Q: The target is the flagellar protein FliL from Methylococcaceae, possibly one domain of it: MRLSVLLLSFLLMSSWAYANEGSSSGEGGMEYLEITPKITVNLAEPRSYLLVNVQLLAEGPKAVEKLKKHMPAIKHELIMLLSGRSTDSIQTMEQREALRKETAAAIKKTLEHYEDSDGFRDAFFSEFLINY
The starting binder is a nanobody, numbered sequentially along the chain: QVKLEESGGGSVQAGGSLRLSCAASGHLYDIRTMGWFRQVPGKEREGVARIKTRDGSTWYADSVRDRFTISQDNAKNTVYLQMNSLKLEDTAIYYCTLEMYIGPRGRVQLEVWGQGTQVTVSS

Backbone model:
């Protein structure tokens, strides 16, 4: 069924709004995989933290399976990457876009280490919360 | 908690028009900014238009200035993007965003993104 259809709709955002289906094996299509629970890390300033909702963009159900397989390594990399940053370094939209690109690159490198990067396309923050 | 729902995307011939809508719902506080970004597959995301909800001031990317107009309906927590004189290069996924500060003294900064809506311009 069509998990790829859901993620492709999500990317294409036609105003049709649904069809929450998975696909069987072998079908192409863009799919988002949400990292759950949301990632929370301490920032550099006392009592400050960052909470992010990370969506991983993958092409096809096989790529989604590889992301799920390596989710512990991906989560570990995200925690290491995001922890300890200053709030001043992630405050503007430009700074957050740079961080998004850095995040996608780190995930790709993690997957390349396991030779499982085929089909991974990007990472996206659907929610980015700084508590000062 | 906070959700953004985009609508109004689709296919149109070059020179045509489309109007995108984005409604915010959920646990809303003092929304400071709403706006639109777009992304062509394989390229970087770029800002398209923004509006400060309190005073209505706007910003536009140079590539869309004078063709696109952002507007708001604060009673509905909704922004619109009127896209006129569309070009092939406007083909992209368009994302709605909002930013607000919440909590005591505005100590929580929240940015939320919608799922995006496809705009396809053909010759």
């Amino acid at each position: 069924m069509r998990l790829s259809v859901l993620l492709l709709s999500f990317l294409l955002m036609s105003s049709w709004a649904y069809a929450n289906e998975g696909s069987s094996s072998g079908e192409g299509g863009m799919e988002y995989l949400e990292i759950t629970p949301k990632i929370t890390v301490n920032l550099a300033e006392p009592r400050s933290y960052l909470l992010v909702n990370v969506q991983l963009l993958a092409e096809g159900p096989k790529a989604v399976e590889k992301l799920k397989k390596h989710m512990p390594a991906i989560k570990h990399e995200l925690i290491m990457l995001l922890s300890g940053r200053s709030t001043d370094s992630i405050q503007t939209m430009e700074q957050r876009e740079a961080l998004r690109k850095e995040t996608a690159a780190a995930i790709k490198k993690t997957l390349e280490h396991y030779e499982d990067s085929d089909g991974f396309r990007d990472a996206f923050f659907s929610e980015f919360l700084i508590n000062y | 908690q906070v959700k953004l729902e985009e609508s109004g995307g689709g296919s149109v011939q070059a020179g045509g028009s489309l109007r995108l809508s984005c409604a915010a719902s959920g646990h809303l506080y003092d929304i400071r900014t709403m706006g639109w970004f777009r992304q062509v597959p394989g390229k970087e995301r770029e800002g398209v238009a923004r509006i400060k909800t309190r005073d209505g001031s706007t910003w536009y990317a140079d590539s869309v200035r004078d063709r696109f107009t952002i507007s708001q309906d604060n009673a509905k927590n909704t922004v619109y993007l009127q896209m006129n004189s569309l070009k092939l290069e406007d083909t992209a996924i368009y994302y709605c965003t909002l930013e607000m500060y919440i909590g005591p003294r505005g100590r929580v900064q929240l940015e939320v993104w919608g799922q995006g809506t496809q705009v396809t311009v053909s010759s």
Where on the target does this nanobody sit?

A: On two neighbouring surfaces. One is a target strand, Phe124 to Asn131, ending at Tyr132. The binder's CDR3 runs along it, with backbone hydrogen bonds from Arg107 to Tyr132, Gln109 to Ile130, Glu111 to Phe128 and framework Trp113 to Ser126. The other is a target helix carrying Met93, Arg96, Glu97, Arg100 and Lys101. There, binder Glu99 and Glu111 form salt bridges with Arg96, Glu44 forms one with Lys101, and Phe37 lies against Met93. Binder Arg45 sits near Arg100, a pairing of like charges. The structures, and whether each change helps or hurts binding, are computational predictions that no experiment has checked.

Q: Take Q109H/E111D, both in CDR3. Besides its backbone bond, Gln109 hydrogen-bonds to target Tyr132; Glu111 holds Arg96. I'm worried this variant might wreck binding. Should I be?

A: Yes, binding is predicted to worsen, so the starting design remains the baseline. The new complex isn't modelled reliably enough to read contacts. Asp keeps Glu's charge on a shorter side chain, which may reach Arg96 less well, but the two substitutions can't be separated.

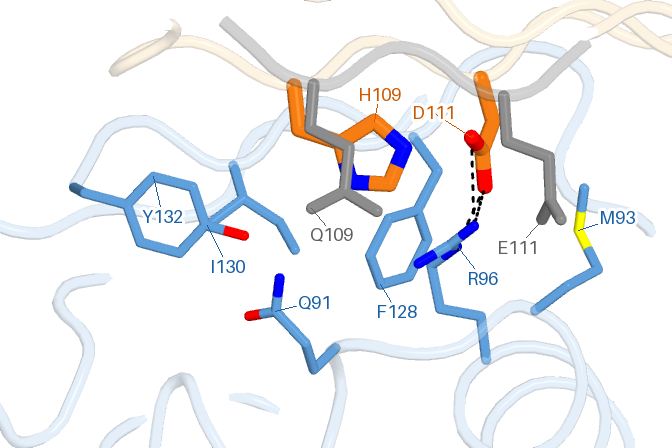
Q109H and E111D near target Arg96, Phe128, Ile130 and Tyr132, with old side chains in gray, new ones in orange and target residues in blue. In every panel, a dashed line is a polar contact in that particular model; the text counts only contacts that most of the models share.

Q: Next is V108W/E111R. Val108, in CDR3, rests against target Leu129, and Glu111 is the Arg96 partner again. With respect to the target, is this variant predicted to improve on the baseline?

A: No, it is predicted to be a large step backward, and the baseline stands. No trustworthy new contacts are available. E111R puts a positive charge where the baseline has a negative one facing Arg96, so repulsion is a likely contributor. The much bulkier Trp108 may also fit poorly.

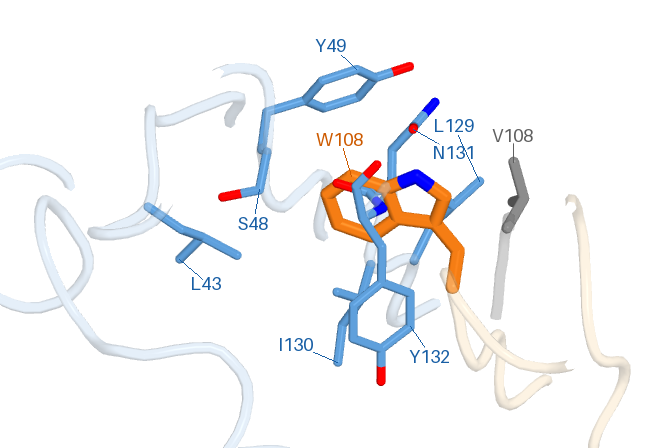
V108W laid onto the earlier design's pose, near target Leu129, Ile130, Asn131 and Tyr132.

Q: What about R50P/L110R/E111D? Arg50, in CDR2, only skims target Met93. Leu110, in CDR3, lies against Glu127 and Leu129, and Glu111 bonds Arg96. Does this variant bind more tightly than the baseline does?

A: No, it is predicted to bind far less tightly, and the baseline is kept. The model gives no dependable view of the new side chains. L110R swaps a greasy side chain for a charged one beside Leu129, a plausible cost, though Glu127 is also nearby and could have suited a positive charge. The blame can't be divided among the three.

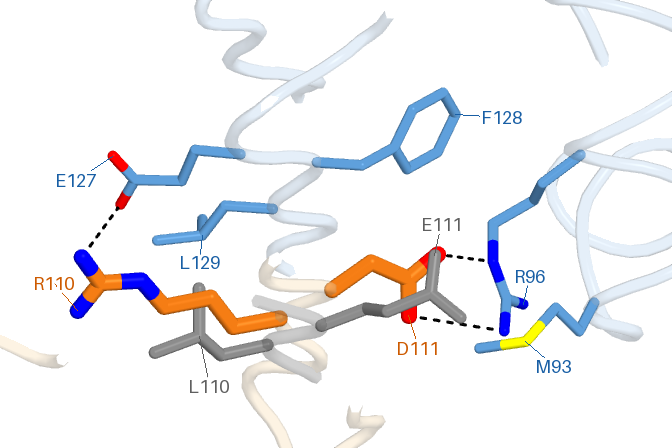
L110R and E111D near target Arg96, Glu127, Phe128 and Leu129.

Q: Now L110W/V112H. Leu110 has the same contacts with Glu127 and Leu129, and Val112, also in CDR3, just reaches Ser126. Tell me plainly whether this variant helps or harms the binder's binding.

A: It harms it, by a wide margin in the prediction, so the baseline doesn't change. The new contacts can't be read with confidence. Trp is still hydrophobic, so if position 110 is responsible, size may be the problem; V112H could equally be at fault.

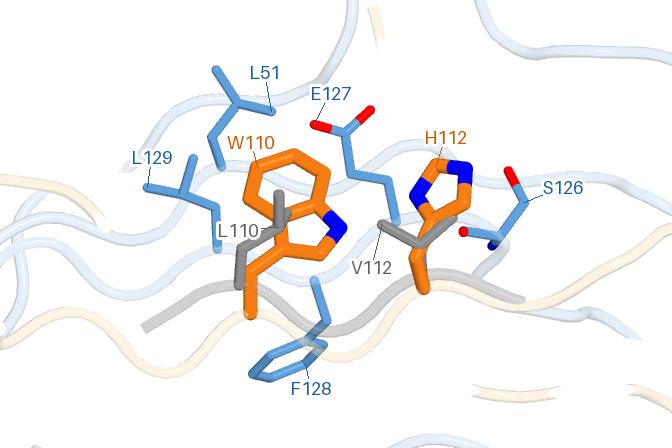
L110W and V112H laid onto the earlier design's pose, near target Ser126, Glu127, Phe128 and Leu129.

Q: Consider E99M/R107L, two CDR3 substitutions. Glu99 makes a salt bridge with target Arg96, and Arg107 has its backbone hydrogen bond with Tyr132. Does this variant impair binding to the target?

A: Yes, binding is predicted to be badly impaired, and the starting design is still the baseline. The modelled pose is too uncertain to show what replaces the old contacts. Uncharged Met cannot form a salt bridge with Arg96, which probably matters, but R107L may contribute as well.

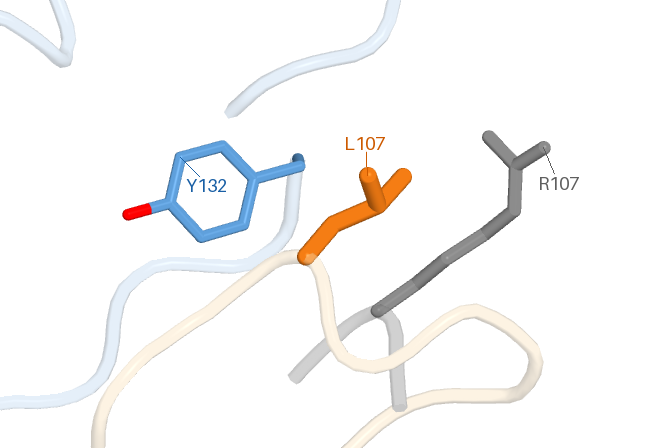
R107L laid onto the earlier design's pose, near target Tyr132.

Q: Then G106R/Q109L, again in CDR3. Gly106 has no steady contact with the target. Gln109 pairs through its backbone with Ile130 and also hydrogen-bonds to Tyr132. Describe the binding consequence of this variant.

A: Improvement, as predicted, and this variant becomes the new baseline. Leu109 keeps the backbone bond and now rests against Ile130, while Arg106 makes only slight contact with Tyr132. The pose shifts, bringing binder Thr33 against Met93, Gln39 into a hydrogen bond with Asp122, and Tyr101 into one with Gln91. A hydrophobic side chain beside Ile130 is a sensible part of the explanation, but the shift and G106R are mixed in.

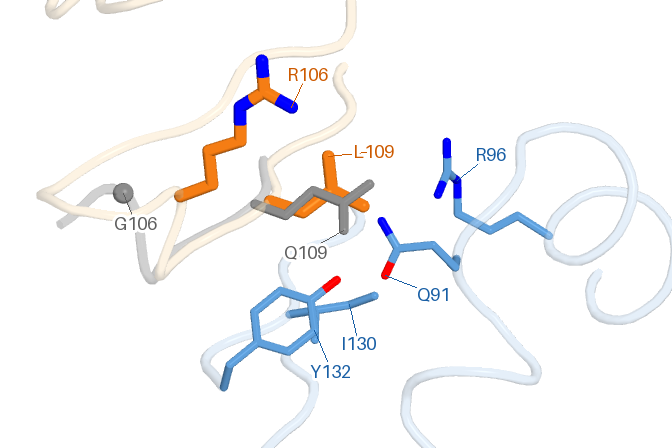
G106R and Q109L near target Gln91, Arg96, Ile130 and Tyr132.

Q: From that baseline, L109N/E111D/V112L. Leu109 lies against Ile130, Glu111 bonds Arg96, and Val112 sits at the edge of Ser126. I'm worried this variant might wreck binding. Should I be?

A: Yes, binding is predicted to worsen greatly; the baseline keeps Leu109. Asn109 retains the backbone bond but loses the side-chain contact with Ile130. Asp111 still has its salt bridge and backbone bond, and Leu112 now meets Glu127. The pose moves, and Thr33 and Tyr101 lose Met93 and Gln91. Replacing a hydrophobic side chain with a polar one at 109 is the likeliest cost visible here, though not an isolated one.

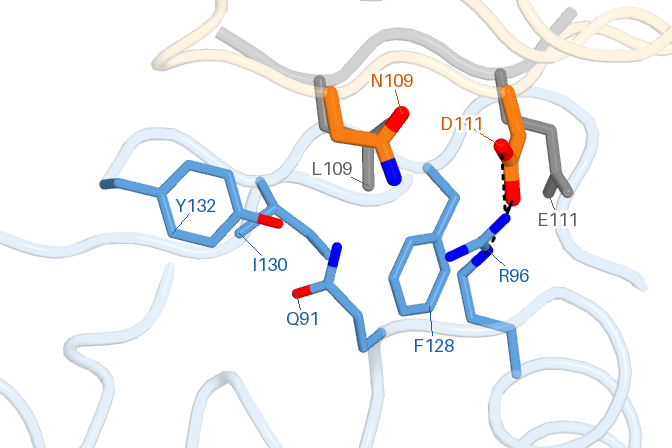
L109N and E111D, with the old binder laid onto the new pose, near target Arg96, Phe128, Ile130 and Tyr132.

Q: Now T33K/E99K. Thr33, in CDR1, touches target Met93, and Glu99 pairs with Arg96. With respect to the target, is this variant predicted to be an improvement on the baseline?

A: No, a large step backward is expected, and the baseline is retained. Contacts in the new complex are too poorly defined to describe. E99K sets a positive charge opposite Arg96, so repulsion would replace attraction there. Lys33 adds another charge near hydrophobic Met93, and its share is unknown.

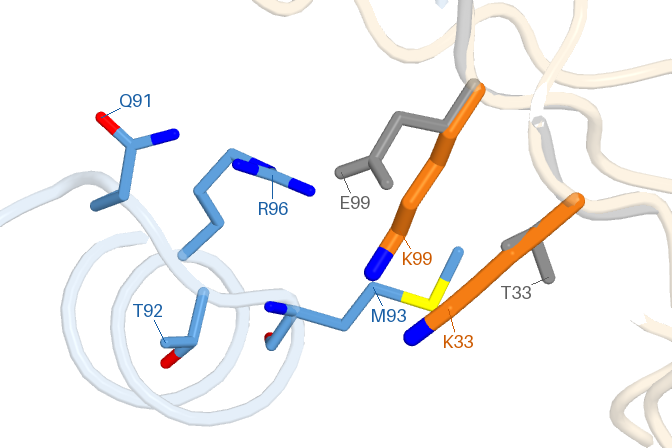
T33K and E99K laid onto the earlier design's pose, near target Gln91, Met93 and Arg96.

Q: The next variant is T53V/R54K/R107K. Thr53 and Arg54, in CDR2, have no steady contact with the target; Arg107 has its backbone bond to Tyr132. Does it bind more tightly than the baseline does?

A: No, about as tightly, by prediction, so the baseline isn't replaced. Val53 and Lys54 remain without contacts. Lys107 keeps the backbone bond, lies against Tyr132, and adds side-chain hydrogen bonds to Asn131 and to the backbone of Tyr132. The pose shifts too. Both Arg and Lys are positively charged, which may be why the exchange is tolerated, but the added contacts bring no predicted gain.

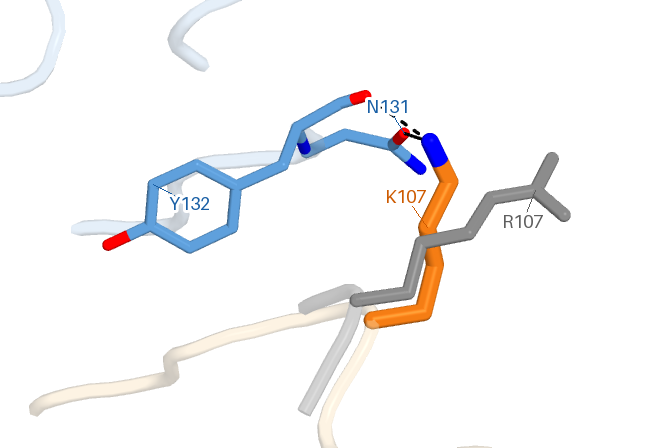
R107K near target Asn131 and Tyr132.

Q: Try R107K/L109D/V112A on the same baseline. Arg107 bonds Tyr132 through its backbone, Leu109 covers Ile130, and Val112 meets Ser126 only marginally. Tell me plainly whether this helps or harms binding.

A: It harms binding severely, according to the prediction, and the baseline holds. No confident contacts can be given. R107K was just tolerated in other company, so suspicion falls on the other two, especially L109D, which would put a charge beside hydrophobic Ile130.

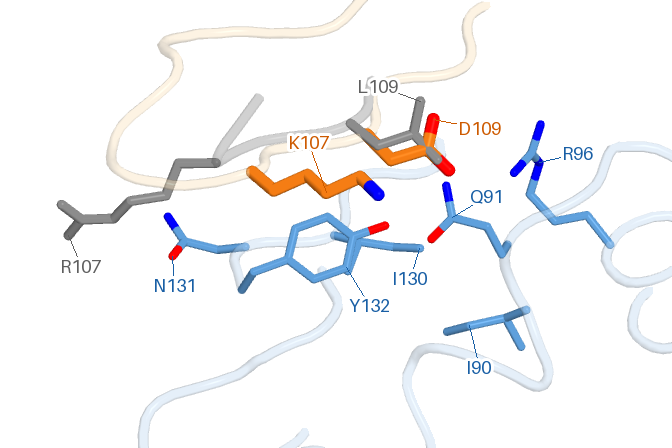
R107K and L109D laid onto the earlier design's pose, near target Ile130, Asn131 and Tyr132.

Q: How about R106M/L109I/L110Q? Arg106 has slight contact with Tyr132, Leu109 rests on Ile130, and Leu110 lies against Glu127 and Leu129. Does this variant impair binding to the target?

A: Yes, it is predicted to be strongly impaired, and the baseline carries on. The pose is too unsure for a contact list. L109I stays hydrophobic, so the polar Gln110 beside Leu129 is the easier suspect, but nothing here isolates it.

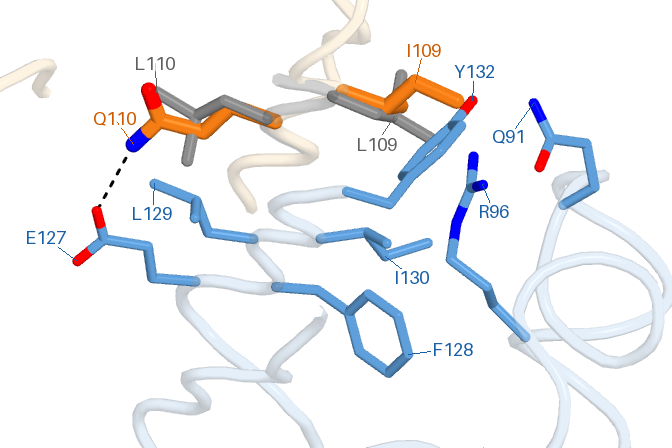
L109I and L110Q near target Glu127, Leu129, Ile130 and Tyr132.

Q: Next, T97V/R107K/V108S, all in CDR3. Thr97 has no steady contact with the target, Arg107 has the backbone bond to Tyr132, and Val108 touches Leu129 and Asn131. Describe the binding consequence.

A: Improvement, and a large one in the prediction, so this variant becomes the new baseline. Val97 now meets Met93, hydrophobic against hydrophobic. Ser108 hydrogen-bonds to Asn131, polar with polar. Lys107 keeps its backbone bond, touches Asn131 and Tyr132, and hydrogen-bonds to the latter's backbone. The pose shifts, and Tyr101 loses Gln91. Since R107K earlier came with no gain, T97V and V108S are the likelier sources, alone or together.

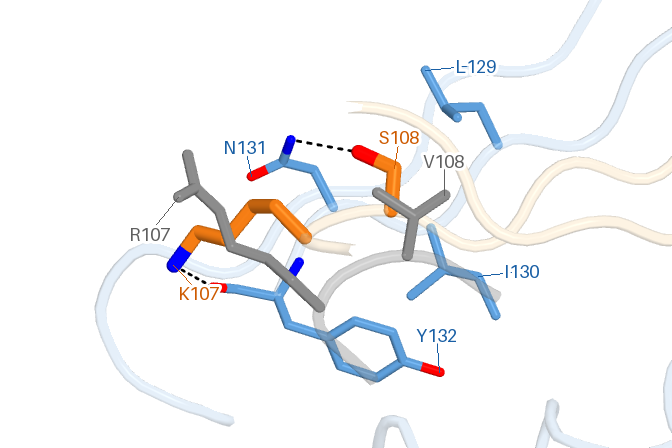
R107K and V108S near target Leu129, Ile130, Asn131 and Tyr132.

Q: On this baseline, R50N/K107Y/S108T. Arg50 just reaches Met93, Lys107 has the contacts you describe, and Ser108 bonds Asn131. I'm worried this variant might wreck binding. Should I be?

A: Yes, much weaker binding is predicted, and the baseline is unchanged. Tyr107 keeps the backbone bond and touches Tyr132, but loses Asn131 and the side-chain bond to Tyr132's backbone. Thr108 keeps its bond to Asn131 and adds contact with Leu129, while Asn50 reaches nothing steadily. Losing Lys107's side-chain contacts is a reasonable suspect, not a proven one.

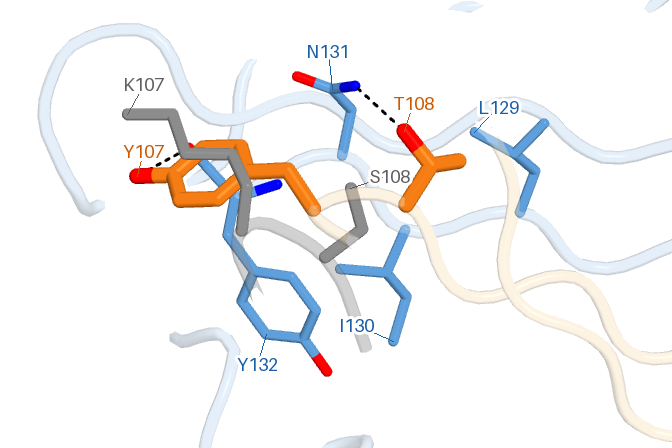
K107Y and S108T near target Leu129, Asn131 and Tyr132.

Q: Now S108T/L110Y. Ser108 has its hydrogen bond with Asn131, and Leu110 now rests on Leu129 alone. With respect to the target, is this variant predicted to improve on the baseline?

A: No, it comes out roughly equal, so the baseline stays. Thr108 keeps the Asn131 bond and also touches Leu129. Tyr110 lies against Leu129 and Glu127 and hydrogen-bonds to Glu127. Tyr offers both an aromatic ring and a polar group, which may suit this mixed pair of neighbours.

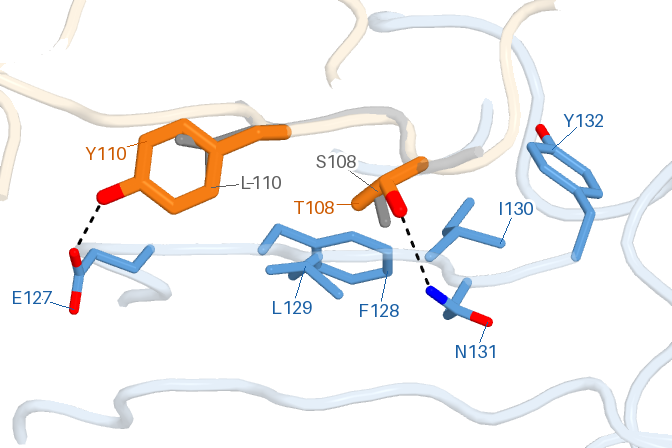
S108T and L110Y near target Glu127, Leu129 and Asn131.

Q: Then V97I/E111D. Val97 touches Met93; Glu111 has its salt bridge with Arg96 and backbone bond with Phe128. Does this variant bind more tightly than the baseline does?

A: No, far less tightly, by prediction, and the baseline is kept. Yet Ile97 still touches Met93, and Asp111 keeps both bonds while also touching Phe128. The contacts don't explain so large a drop.

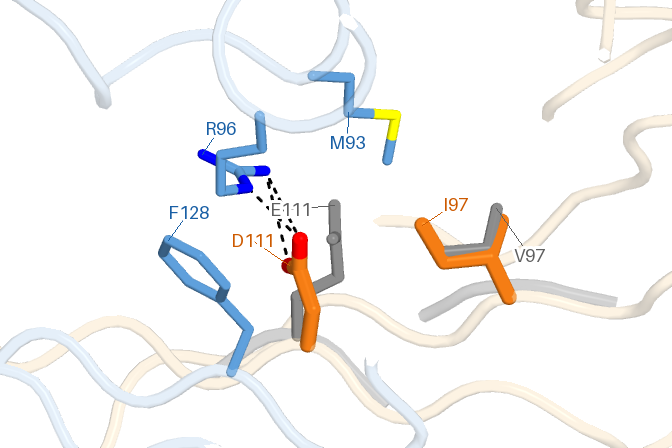
V97I and E111D near target Met93, Arg96 and Phe128.

Q: What of R50Q/I102Q/E111D? Arg50 has marginal contact with Met93, Ile102, in CDR3, rests against Leu129, and Glu111 does its usual work. Tell me plainly whether this helps or harms binding.

A: It harms binding, with a large predicted loss, so the baseline remains. Gln50 is as marginal as Arg50 was, and Asp111 retains its listed contacts. Gln102 hardly meets Leu129, so trading a hydrophobic side chain for a polar one there may be part of the cost.

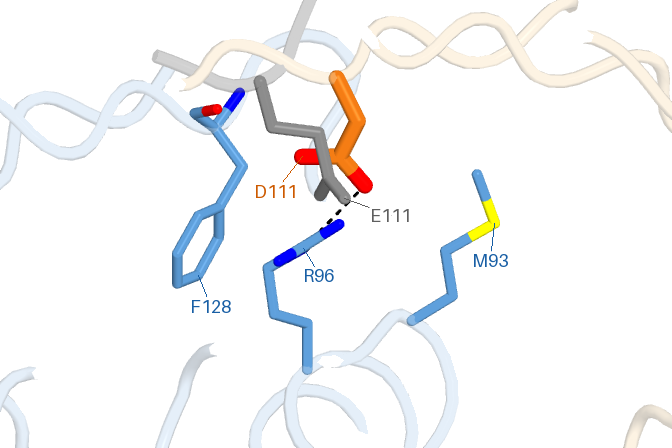
E111D near target Met93, Arg96 and Phe128.

Q: And S108D/E111D? Ser108 hydrogen-bonds to Asn131, and Glu111 holds Arg96 and Phe128. Does this variant impair binding to the target?

A: Yes, severely, in the prediction, and the baseline is not displaced. Asp108 keeps the Asn131 bond and gains one to the backbone of Tyr132, and Asp111 retains its contacts. However, the pose shifts and Lys107 loses its backbone bond with Tyr132. That loss may matter, though E111D is present too.

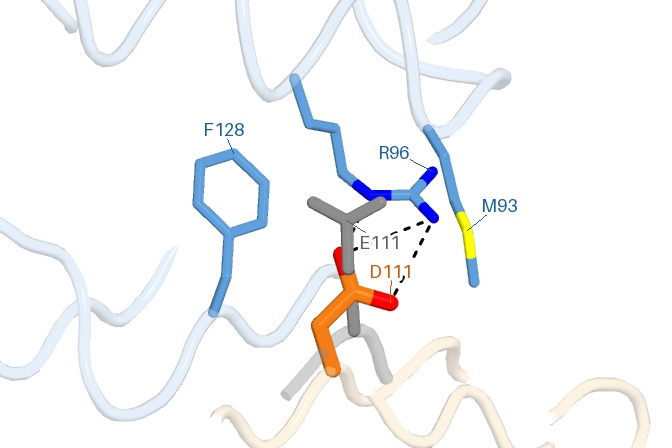
E111D near target Met93, Arg96 and Phe128.

Q: Which design is the overall best, then?

A: The T97V/R107K/V108S variant built on G106R/Q109L, predicted to bind far better than the start, with a moderately confident interface. Its sequence: QVKLEESGGGSVQAGGSLRLSCAASGHLYDIRTMGWFRQVPGKEREGVARIKTRDGSTWYADSVRDRFTISQDNAKNTVYLQMNSLKLEDTAIYYCVLEMYIGPRRKSLLEVWGQGTQVTVSS

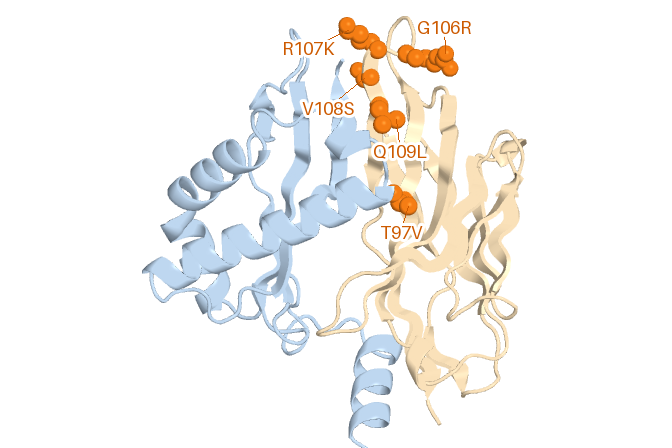
The whole final complex, with the target in pale blue, the binder in pale orange, and the side chains that differ from the start as orange spheres.

Q: What does this target want from a binder?

A: The predictions favor a CDR3 that pairs with the target strand while its side chains match each neighbour. At 109, Leu beside Ile130 is the best choice seen; variants with His, Asn, Asp or Ile all fall back, though always with other substitutions. At 108, small and polar Ser suits Asn131, and Thr is tolerated in one pairing; variants with Trp or Asp do badly. At 107, Lys is favored and Arg is workable, while Leu and Tyr appear only in losing variants.

At 110, keep Leu, or perhaps Tyr; Arg, Trp and Gln all come with large losses. Hydrophobic Val97 against Met93 and Ile102 against Leu129 look worth keeping.

Facing the helix, keep negative charge at 99 and 111 for Arg96. Positive substitutions at either accompany large losses. Keep Glu itself at 111: every variant with Asp there does worse, even where the salt bridge survives, but E111D is never tested alone. Changes at 50 and 112 also appear only in losing combinations, so leaving them alone is the cautious choice.